# Redesigning a minibinder for an Lcl C-terminal domain-containing protein

The target was an Lcl C-terminal domain-containing protein from Alphaproteobacteria.

Target sequence: MTGFRATFLAGLMTVTAFLATPALAQGTTHMARDHLVIDLRFGIEWLRCTVGQVWNGTTCVGDVVRLDHEQIAIAISQAGEQLGEGWRLPTLDELEGLLCKHCEKLSYSRPRAMIDSDIFPETVSEPYWTGQQNGLSRRHYFSVNFFNGWTYGRFLPTQPLAVRLVRDRK

Starting binder: LVEEVREKLKTADLTPEQRRRAEEFIEEAKEEGDEKGLRQLAKILGSKNASRRVDWFLRLRAAAKAR

Modelled complex:
């Protein structure tokens, strides 16, 4: 009596193949396409480079420009003229969706940003603006700090911070 | 409008390279009738961090044209 329904060996190999495939699919929500990153989770697309930088075909080049909210309105208008309409600041949830706590390599001298740098190269490890007002303190807006992954809700809109623009798809 | 932007360019705190590239933009914008681009440049030239903002403005336009 081979005992256990001799099909176990064939079924086991088939089951193993199935289990390995579905469990790994969640890591592919961001798809870089030249100067854009498609974000399938939120149905949006990101400008790949931080404002102040430009995609050169390989990476983001140029200095990051820190902007207050008044200056961000100008940057959005510039992006609209050059790259098509619809650019805006991200929501808190959208920007937090870019955090990758296991992607950084920290050192005492040069901490890396907590983001996938293959997808978003040259991201600075600093606070980035959201367009989301703090409902508990209406003069303030939320930001996400890519140095430590923390959300901060008490910057005034006059504070210059780094910016990554987003727009709705289609 | 072109003259207004050039006057602002004379007093802006820019490197010689940035000034040269801004002049090239102004000539192209004049030929293309790009009044919005000229107004955007004027706002940048009169603002804080004009040097770095001019760099991004000009680089973004060049990248858009290469598409």
């Amino acid at each position: 009596m081979t005992g256990f329904r001799a099909t176990f060996l064939a079924g086991l190999m088939t089951v193993t193949a199935f289990l390995a495939t579905p469990a790994l699919a969640q890591g592919t929500t961001h798809m870089a396409r030249d100067h854009l990153v498609i974000d399938l989770r939120f149905g949006i697309e990101w400008l790949r480079c931080t404002v102040g930088q430009v995609w050169n075909g390989t990476t983001c080049v140029g200095d990051v420009v820190r902007l207050d909210h008044e200056q961000i309105a100008i940057a959005i208008s510039q992006a609209g003229e050059q790259l098509g309409e619809g650019w805006r600041l991200p929501t808190l949830d959208e920007l937090e969706g870019l955090l990758c706590k296991h992607c950084e390599k920290l050192s005492y001298s040069r901490p890396r940003a907590m983001i996938d740098s293959d997808i978003f190269p040259e991201t600075v490890s600093e606070p980035y603006w959201t367009g989301q007002q703090n409902g508990l303190s209406r003069r303030h807006y939320f930001s996400v700090n890519f140095f430590n992954g923390w959300t901060y809700g008490r910057f005034l809109p006059t504070q210059p911070l780094a910016v990554r623009l987003v727009r709705d798809r289609k | 409008l072109v003259e207004e932007v050039r006057e602002k360019l004379k007093t802006a705190d820019l490197t010689p390279e940035q000034r040269r590239r801004a002049e090239e933009f102004i000539e192209e914008a004049k030929e293309e009738g790009d009044e919005k681009g000229l107004r955007q440049l004027a706002k940048i030239l009169g603002s804080k961090n004009a040097s770095r903002r001019v760099d991004w403005f000009l680089r973004l336009r060049a990248a858009a044209k290469a598409r």

Every structure and binding effect here was computed rather than measured.

## Trial 1: Arg53 and Glu61's predecessor, Arg61

The binder received leucine in place of Arg53 and glutamate in place of Arg61. Against the starting design, the first reference, predicted binding was far better.

Arg53 had rested against the target's Gln71, whereas Leu53 met its Leu67 and Ile74, natural partners for a hydrophobic side chain. Glu61 kept the contact with target Gln82 and added a hydrogen bond. The binder's Arg52 also escaped a like-charge encounter with target Arg66. Either change may have driven the gain, and both entered the new reference.

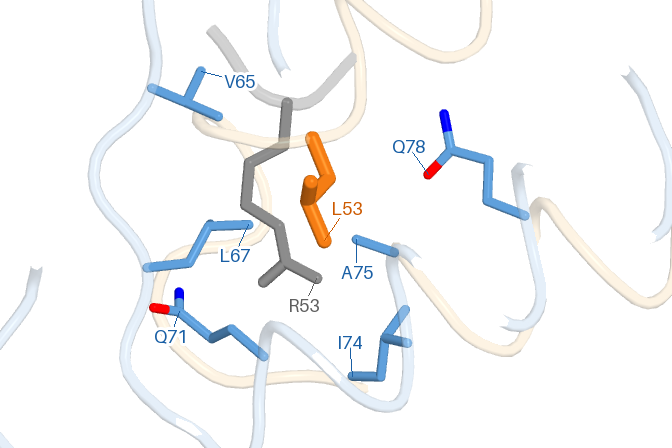
Leucine (orange) in place of Arg53 (gray), with target residues including Leu67, Gln71 and Ile74 in blue. Only one of the repeated predictions is pictured each time, with dashes for its possible hydrogen bonds; some don't hold up in repeat predictions, and the text doesn't count them.

## Trial 2: Arg59 and Leu60

The binder bearing asparagine in place of Arg59 and proline in place of Leu60 was predicted to engage the target far less tightly than the reference.

No reliable bound structure emerged. In the reference, Leu60 lay against the target's Val54, Gln82 and Leu83, and Arg59 hydrogen-bonded to its Gly52 backbone. Proline lacks the backbone hydrogen that helices rely on, so it may have distorted the binder's main contact helix.

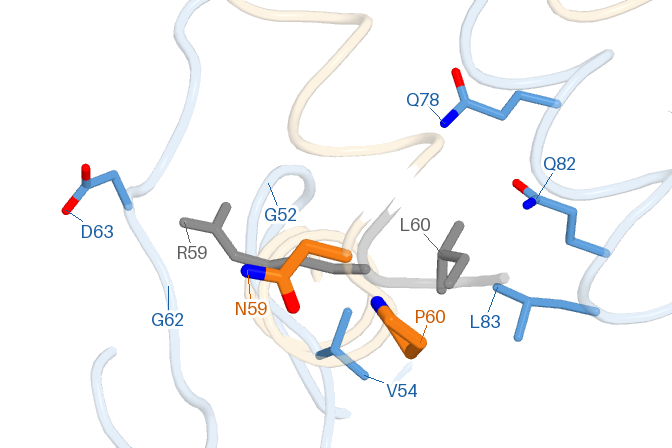
Proline in place of Leu60 and asparagine in place of Arg59, overlaid on the reference pose near target Gly52, Val54 and Leu83.

## Trial 3: Arg59

Glutamine in place of Arg59 was modelled as a probable wash, and the reference stood.

Gln59 still touched the target's Val54 but gave up its Gly62 and the hydrogen bond to its Gly52 backbone. Neither that bond nor the positive charge appeared essential.

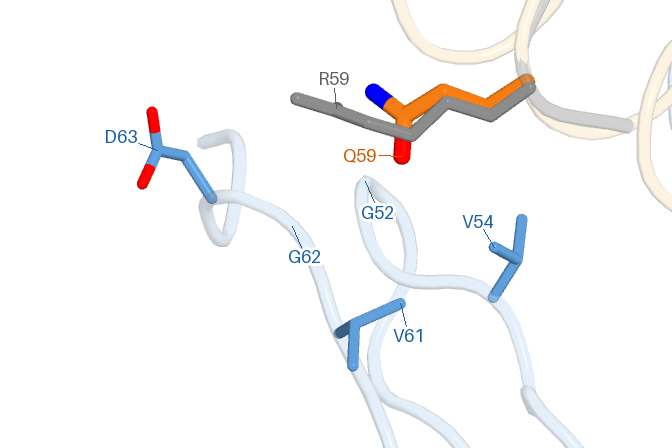
Glutamine in place of Arg59, near target Gly52, Val54 and Gly62.

## Trial 4: Lys48 and Leu60

Proline in place of Lys48, with isoleucine in place of Leu60, had an unfavorable predicted effect on binding.

From a binder loop, Lys48 had formed a salt bridge with target Asp68 and a backbone hydrogen bond to target Gln71. Proline kept neither. Ile60 retained the target's Gln82 and Leu83 but, with its different branching, missed Val54. Either loss could have mattered.

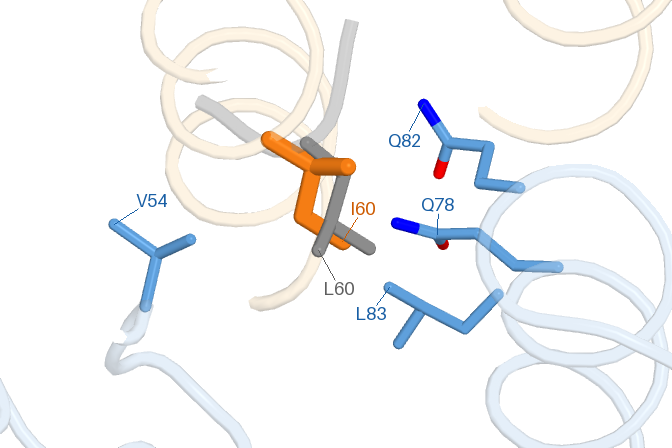
Isoleucine in place of Leu60, near target Val54, Gln82 and Leu83.

## Trial 5: Asn49 and Leu53

With lysine in place of Asn49 and arginine in place of Leu53, computed binding was far worse than the reference's.

The binder could not be placed with confidence. Restoring Arg53 put a charge where leucine had met the target's hydrophobic Leu67 and Ile74, a plausible cost given trial 1. Asn49 had only grazed target Gln71, but its replacement may also have contributed.

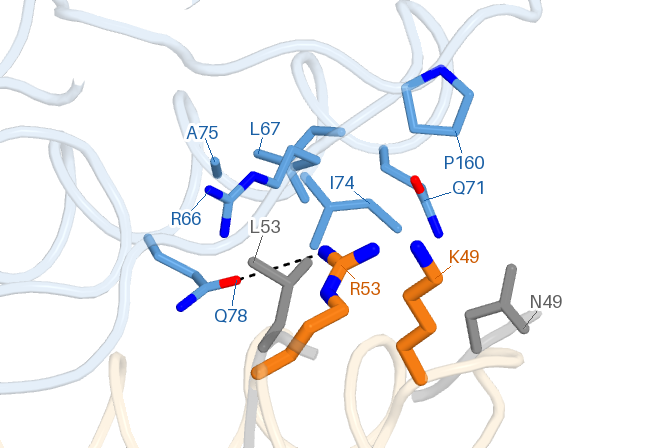
Arginine in place of Leu53 and lysine in place of Asn49, near target Leu67, Gln71 and Ile74.

## Trial 6: Lys43 and Ala63

A binder carrying glutamine in place of Lys43 and valine in place of Ala63 was expected to hold the target much more weakly than the reference.

Gln43 stayed against target Ile74 but lost lysine's hydrogen bond to target Ser77. Val63 pressed on target Val54, which alanine had hardly reached. The missing bond, the lost charge or valine's poorer fit to a helix might each have been responsible.

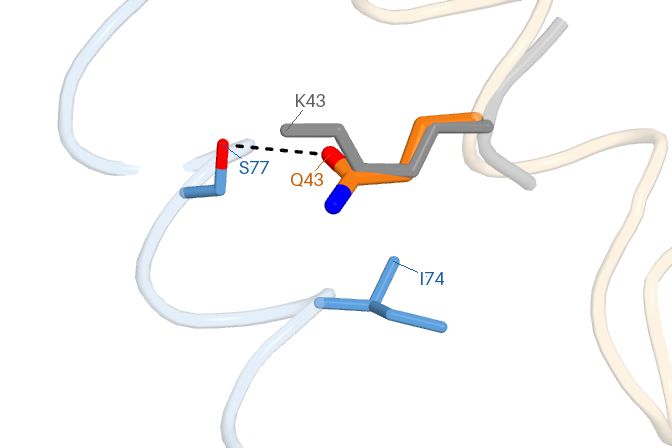
Glutamine in place of Lys43, beside target Ile74 and Ser77.

## Trial 7: Asn49 and Phe57

Leucine in place of Asn49 and threonine in place of Phe57 amounted to a large predicted impairment.

The complex was too uncertain to read new contacts from. Phe57 had covered the target's Gln78 and Gln82, and the much smaller threonine probably could not replace that broad ring. The accompanying loss of the binder's Asn49 again left the cause unresolved.

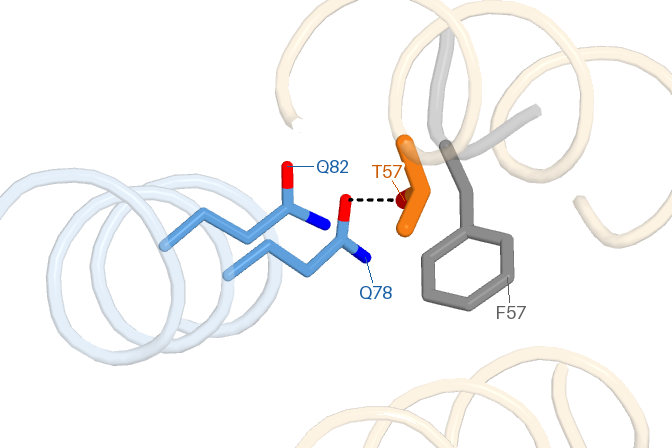
Threonine in place of Phe57, beside target Gln78 and Gln82.

## Trial 8: Trp56 and Glu61

The computed effect of tyrosine in place of Trp56 and asparagine in place of Glu61 was neutral for binding, and neither was kept.

Tyr56 preserved tryptophan's contacts with the target's Val51, Gly52 and Gln78, while losing Ala75 and Gln53, including a hydrogen bond to the latter's backbone. Asn61 still hydrogen-bonded to target Gln82, suggesting that an uncharged polar group could serve there.

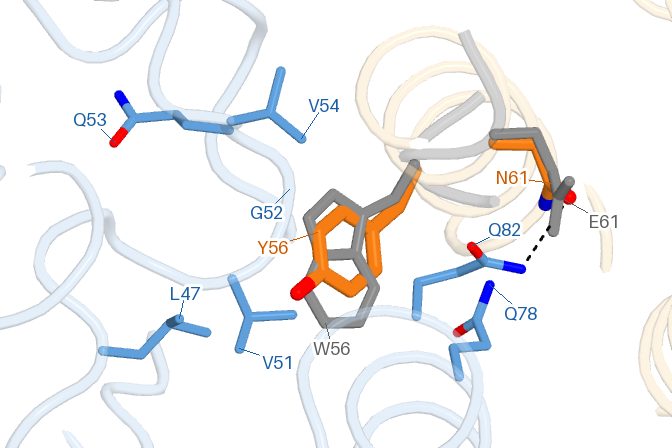
Tyrosine in place of Trp56 and asparagine in place of Glu61, near target Val51, Gln53, Gln78 and Gln82.

## Trial 9: Leu60 and Ala63

Next came aspartate in place of Leu60 and threonine in place of Ala63. Set against the reference, the prediction was far worse.

There was no trustworthy bound arrangement. Aspartate would bring a charge to the target's Val54 and Leu83, where leucine had fitted, and shielding a charge from water is costly. Ala63 had merely brushed Val54, though threonine there could have added to the damage.

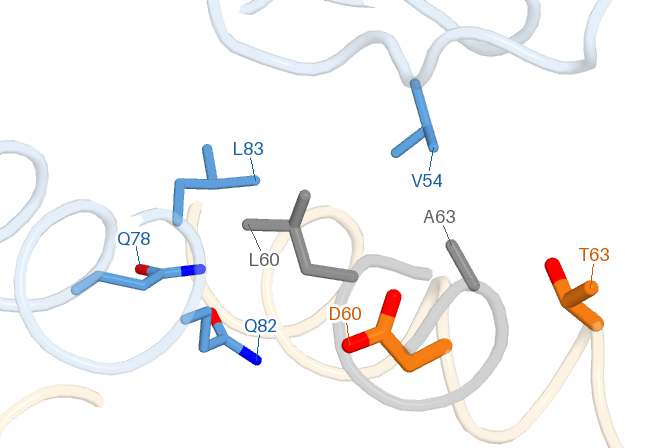
Aspartate in place of Leu60 and threonine in place of Ala63, overlaid on the reference pose near target Val54, Gln82 and Leu83.

## Trial 10: Gln40 and Trp56

The binder with arginine in place of Gln40 and phenylalanine in place of Trp56 was predicted to grip far less tightly than the reference.

Its position on the target was uncertain. Gln40 had hydrogen-bonded to target Ser77, and Trp56 to the backbone of target Gln53. Phenylalanine's ring cannot donate such a bond, and arginine added length and charge, so either could have disturbed the fit.

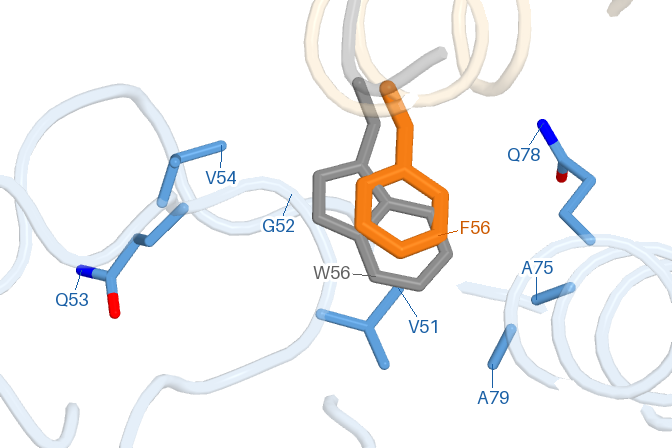
Phenylalanine in place of Trp56, near target Val51, Gln53 and Gln78.

## Trial 11: Arg52

Tyrosine in place of Arg52 came out as a likely draw in predicted binding and was not adopted.

Arg52 had skimmed the target's Val65, Arg66, Leu67, Gln71 and Pro160, whereas tyrosine settled its ring on Val65. The binder's Arg59 lost its bond to target Gly52, again without evident cost. Position 52 seemed to have some latitude.

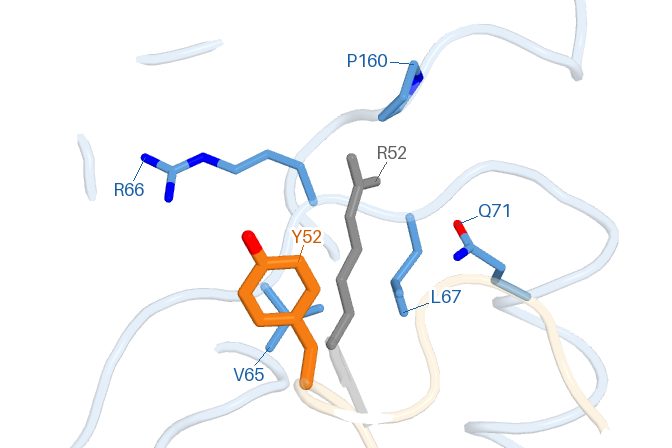
Tyrosine in place of Arg52, near target Val65, Arg66 and Pro160.

## Trial 12: Gln40 and Ala63

Tyrosine in place of Gln40 and methionine in place of Ala63 were together computed to be unfavorable for binding.

The long Met63 reached the target's His35, Trp55 and Leu83. However, Tyr40 leaned on target Ser77 without glutamine's hydrogen bond, the binder's Lys43 lost its own bond to that serine, and its Leu53 left target Ile74. The new contacts apparently did not repay those losses.

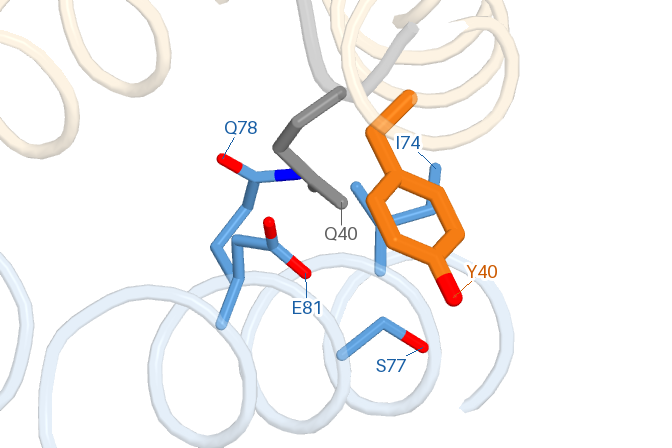
Tyrosine in place of Gln40, near target Ser77, Gln78 and Glu81.

## Trial 13: Trp56

Phenylalanine in place of Trp56, this time alone, gave far worse predicted binding than the reference.

The smaller ring kept the target's Val51, Gly52 and Gln78 but lost Ala75 and Gln53, hydrogen bond included. The binder's Phe57 also parted from target Gln82, and its Leu60 from target Leu83. Tyrosine had suffered most of these losses in trial 8 without a penalty, so the missing bond was not a full explanation. Tyrosine's hydroxyl, the retained Leu83 contact or the accompanying Asn61 may have made the difference.

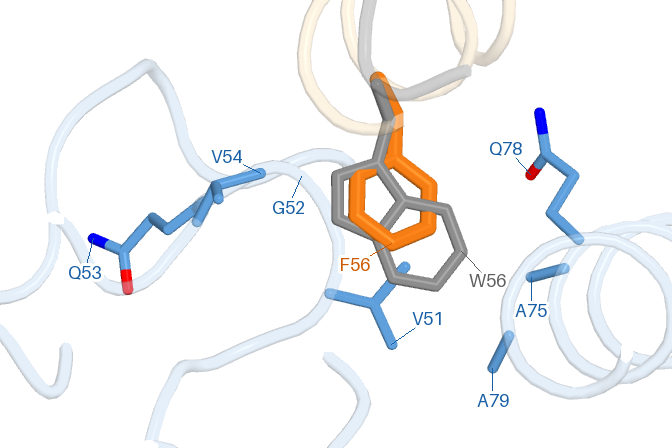
Phenylalanine in place of Trp56, among target Val51, Gly52, Gln53, Ala75 and Gln78.

## Trial 14: Ile44 and Asn49

Alanine in place of Ile44 with lysine in place of Asn49 was modelled as a severe impairment.

Ile44 had sat against target Gln78, which alanine scarcely reached, and the binder's Phe57 lost target Gln82. Lys49 only skirted the target's Gln71 and Pro160. Thinner packing was a plausible cause, although every pair that replaced Asn49 had fared far worse.

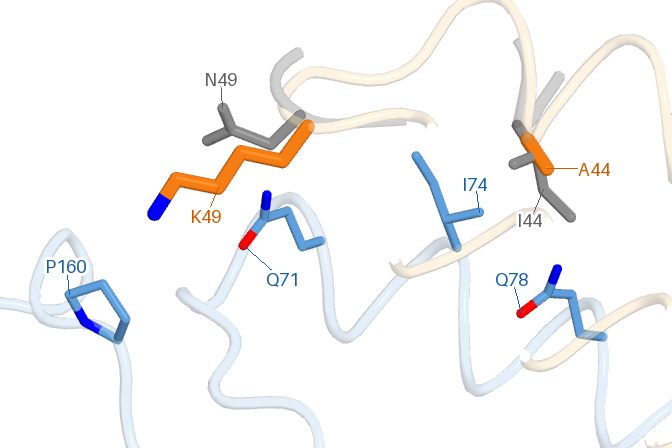
Alanine in place of Ile44 and lysine in place of Asn49, near target Gln71, Gln78 and Pro160.

## Trial 15: Gln40

The binder bearing methionine in place of Gln40 was predicted to engage the target more tightly, and it became the reference.

Glutamine had touched the target's Gln78 and hydrogen-bonded to its Ser77. Methionine surrendered the bond and lay along Ser77, Gln78 and Glu81. Even polar residues have carbon atoms to pack against, and a flexible, nonpolar chain may have followed them better than glutamine, rigid tyrosine or charged arginine.

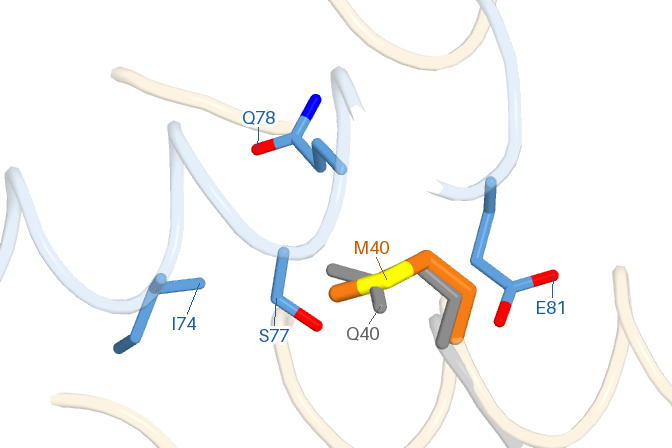
Methionine in place of Gln40, beside target Ser77, Gln78 and Glu81.

## Trial 16: Ala42 and Ala50

Leucine in place of Ala42 and proline in place of Ala50 had a favorable computed effect on binding, and both joined the reference.

Neither position touched the target consistently before or after, so contacts did not explain the gain. Leucine might have improved the binder's internal packing, or proline might have steadied the start of its fourth helix.

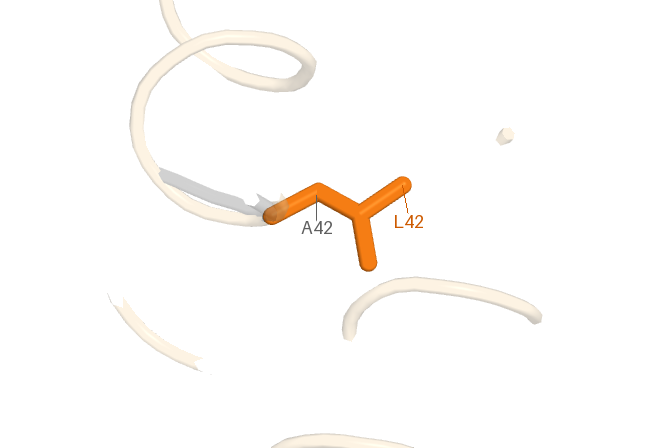
Leucine in place of Ala42, with no target residue near enough to show.

## Trial 17: Ser47 and Phe57

With tyrosine in place of both Ser47 and Phe57, predicted binding was far worse than the reference's.

Tyr57 kept phenylalanine's contacts with the target's Gln78 and Gln82. Tyr47 met its Glu70 and Ile74, where serine had only grazed the latter. Meanwhile, the binder's Lys48 lost its salt bridge to target Asp68, and its Lys43 and Arg52 lost hydrogen bonds to target Ser77 and the Arg66 backbone. A bulky ring in the loop may have displaced these neighbors, though Tyr57 could not be cleared.

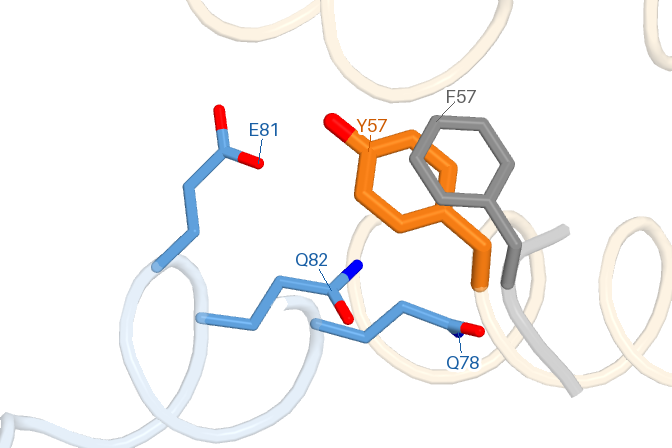
Tyrosine in place of Phe57, near target Gln78, Glu81 and Gln82.

## What the target wants from a binder

The best design came from trial 16 and was predicted to bind far better than the start. It carried the new residues Met40, Leu42, Pro50, Leu53 and Glu61.

Final binder: LVEEVREKLKTADLTPEQRRRAEEFIEEAKEEGDEKGLRMLLKILGSKNPSRLVDWFLRLEAAAKAR

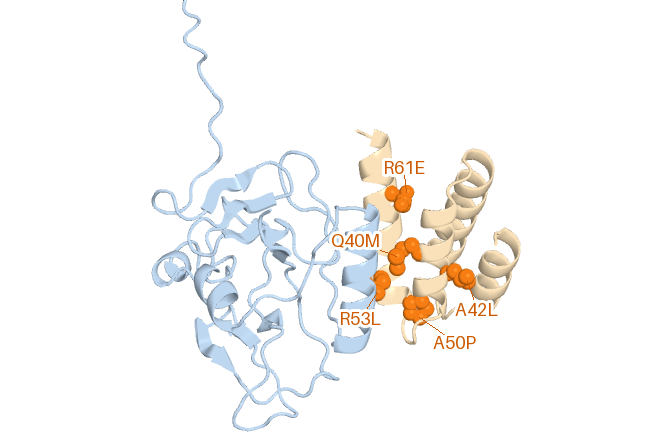
The final complex, with the target pale blue, the binder pale orange and side chains that differ from the start as orange spheres.

The predictions favored a hydrophobic face on the binder's fourth helix: Leu53 against target Leu67 and Ile74, Trp56 against target Val51 to Gln53, Phe57 over target Gln78 and Gln82, and Leu60 against target Val54 and Leu83. Position 56 seemed to need an aromatic ring bearing a polar group, and position 61 suited a hydrogen-bonding partner for target Gln82. Binder positions 52 and 59 were more forgiving.

On the binder's third helix and the following loop, they favored flexible, nonpolar Met40, along with Ile44 on target Gln78, Lys43 bonded to target Ser77 and Lys48 paired with target Asp68. Leu42 and Pro50 were favored together, away from the interface.

The clearest thing to avoid was phenylalanine at binder position 56. Paired changes also argued, less directly, against proline or aspartate at 60, arginine at 53, small residues at 44 or 57, bulk at 47 and replacing Asn49. Added contacts generally failed to improve predicted binding when established ones were lost alongside them.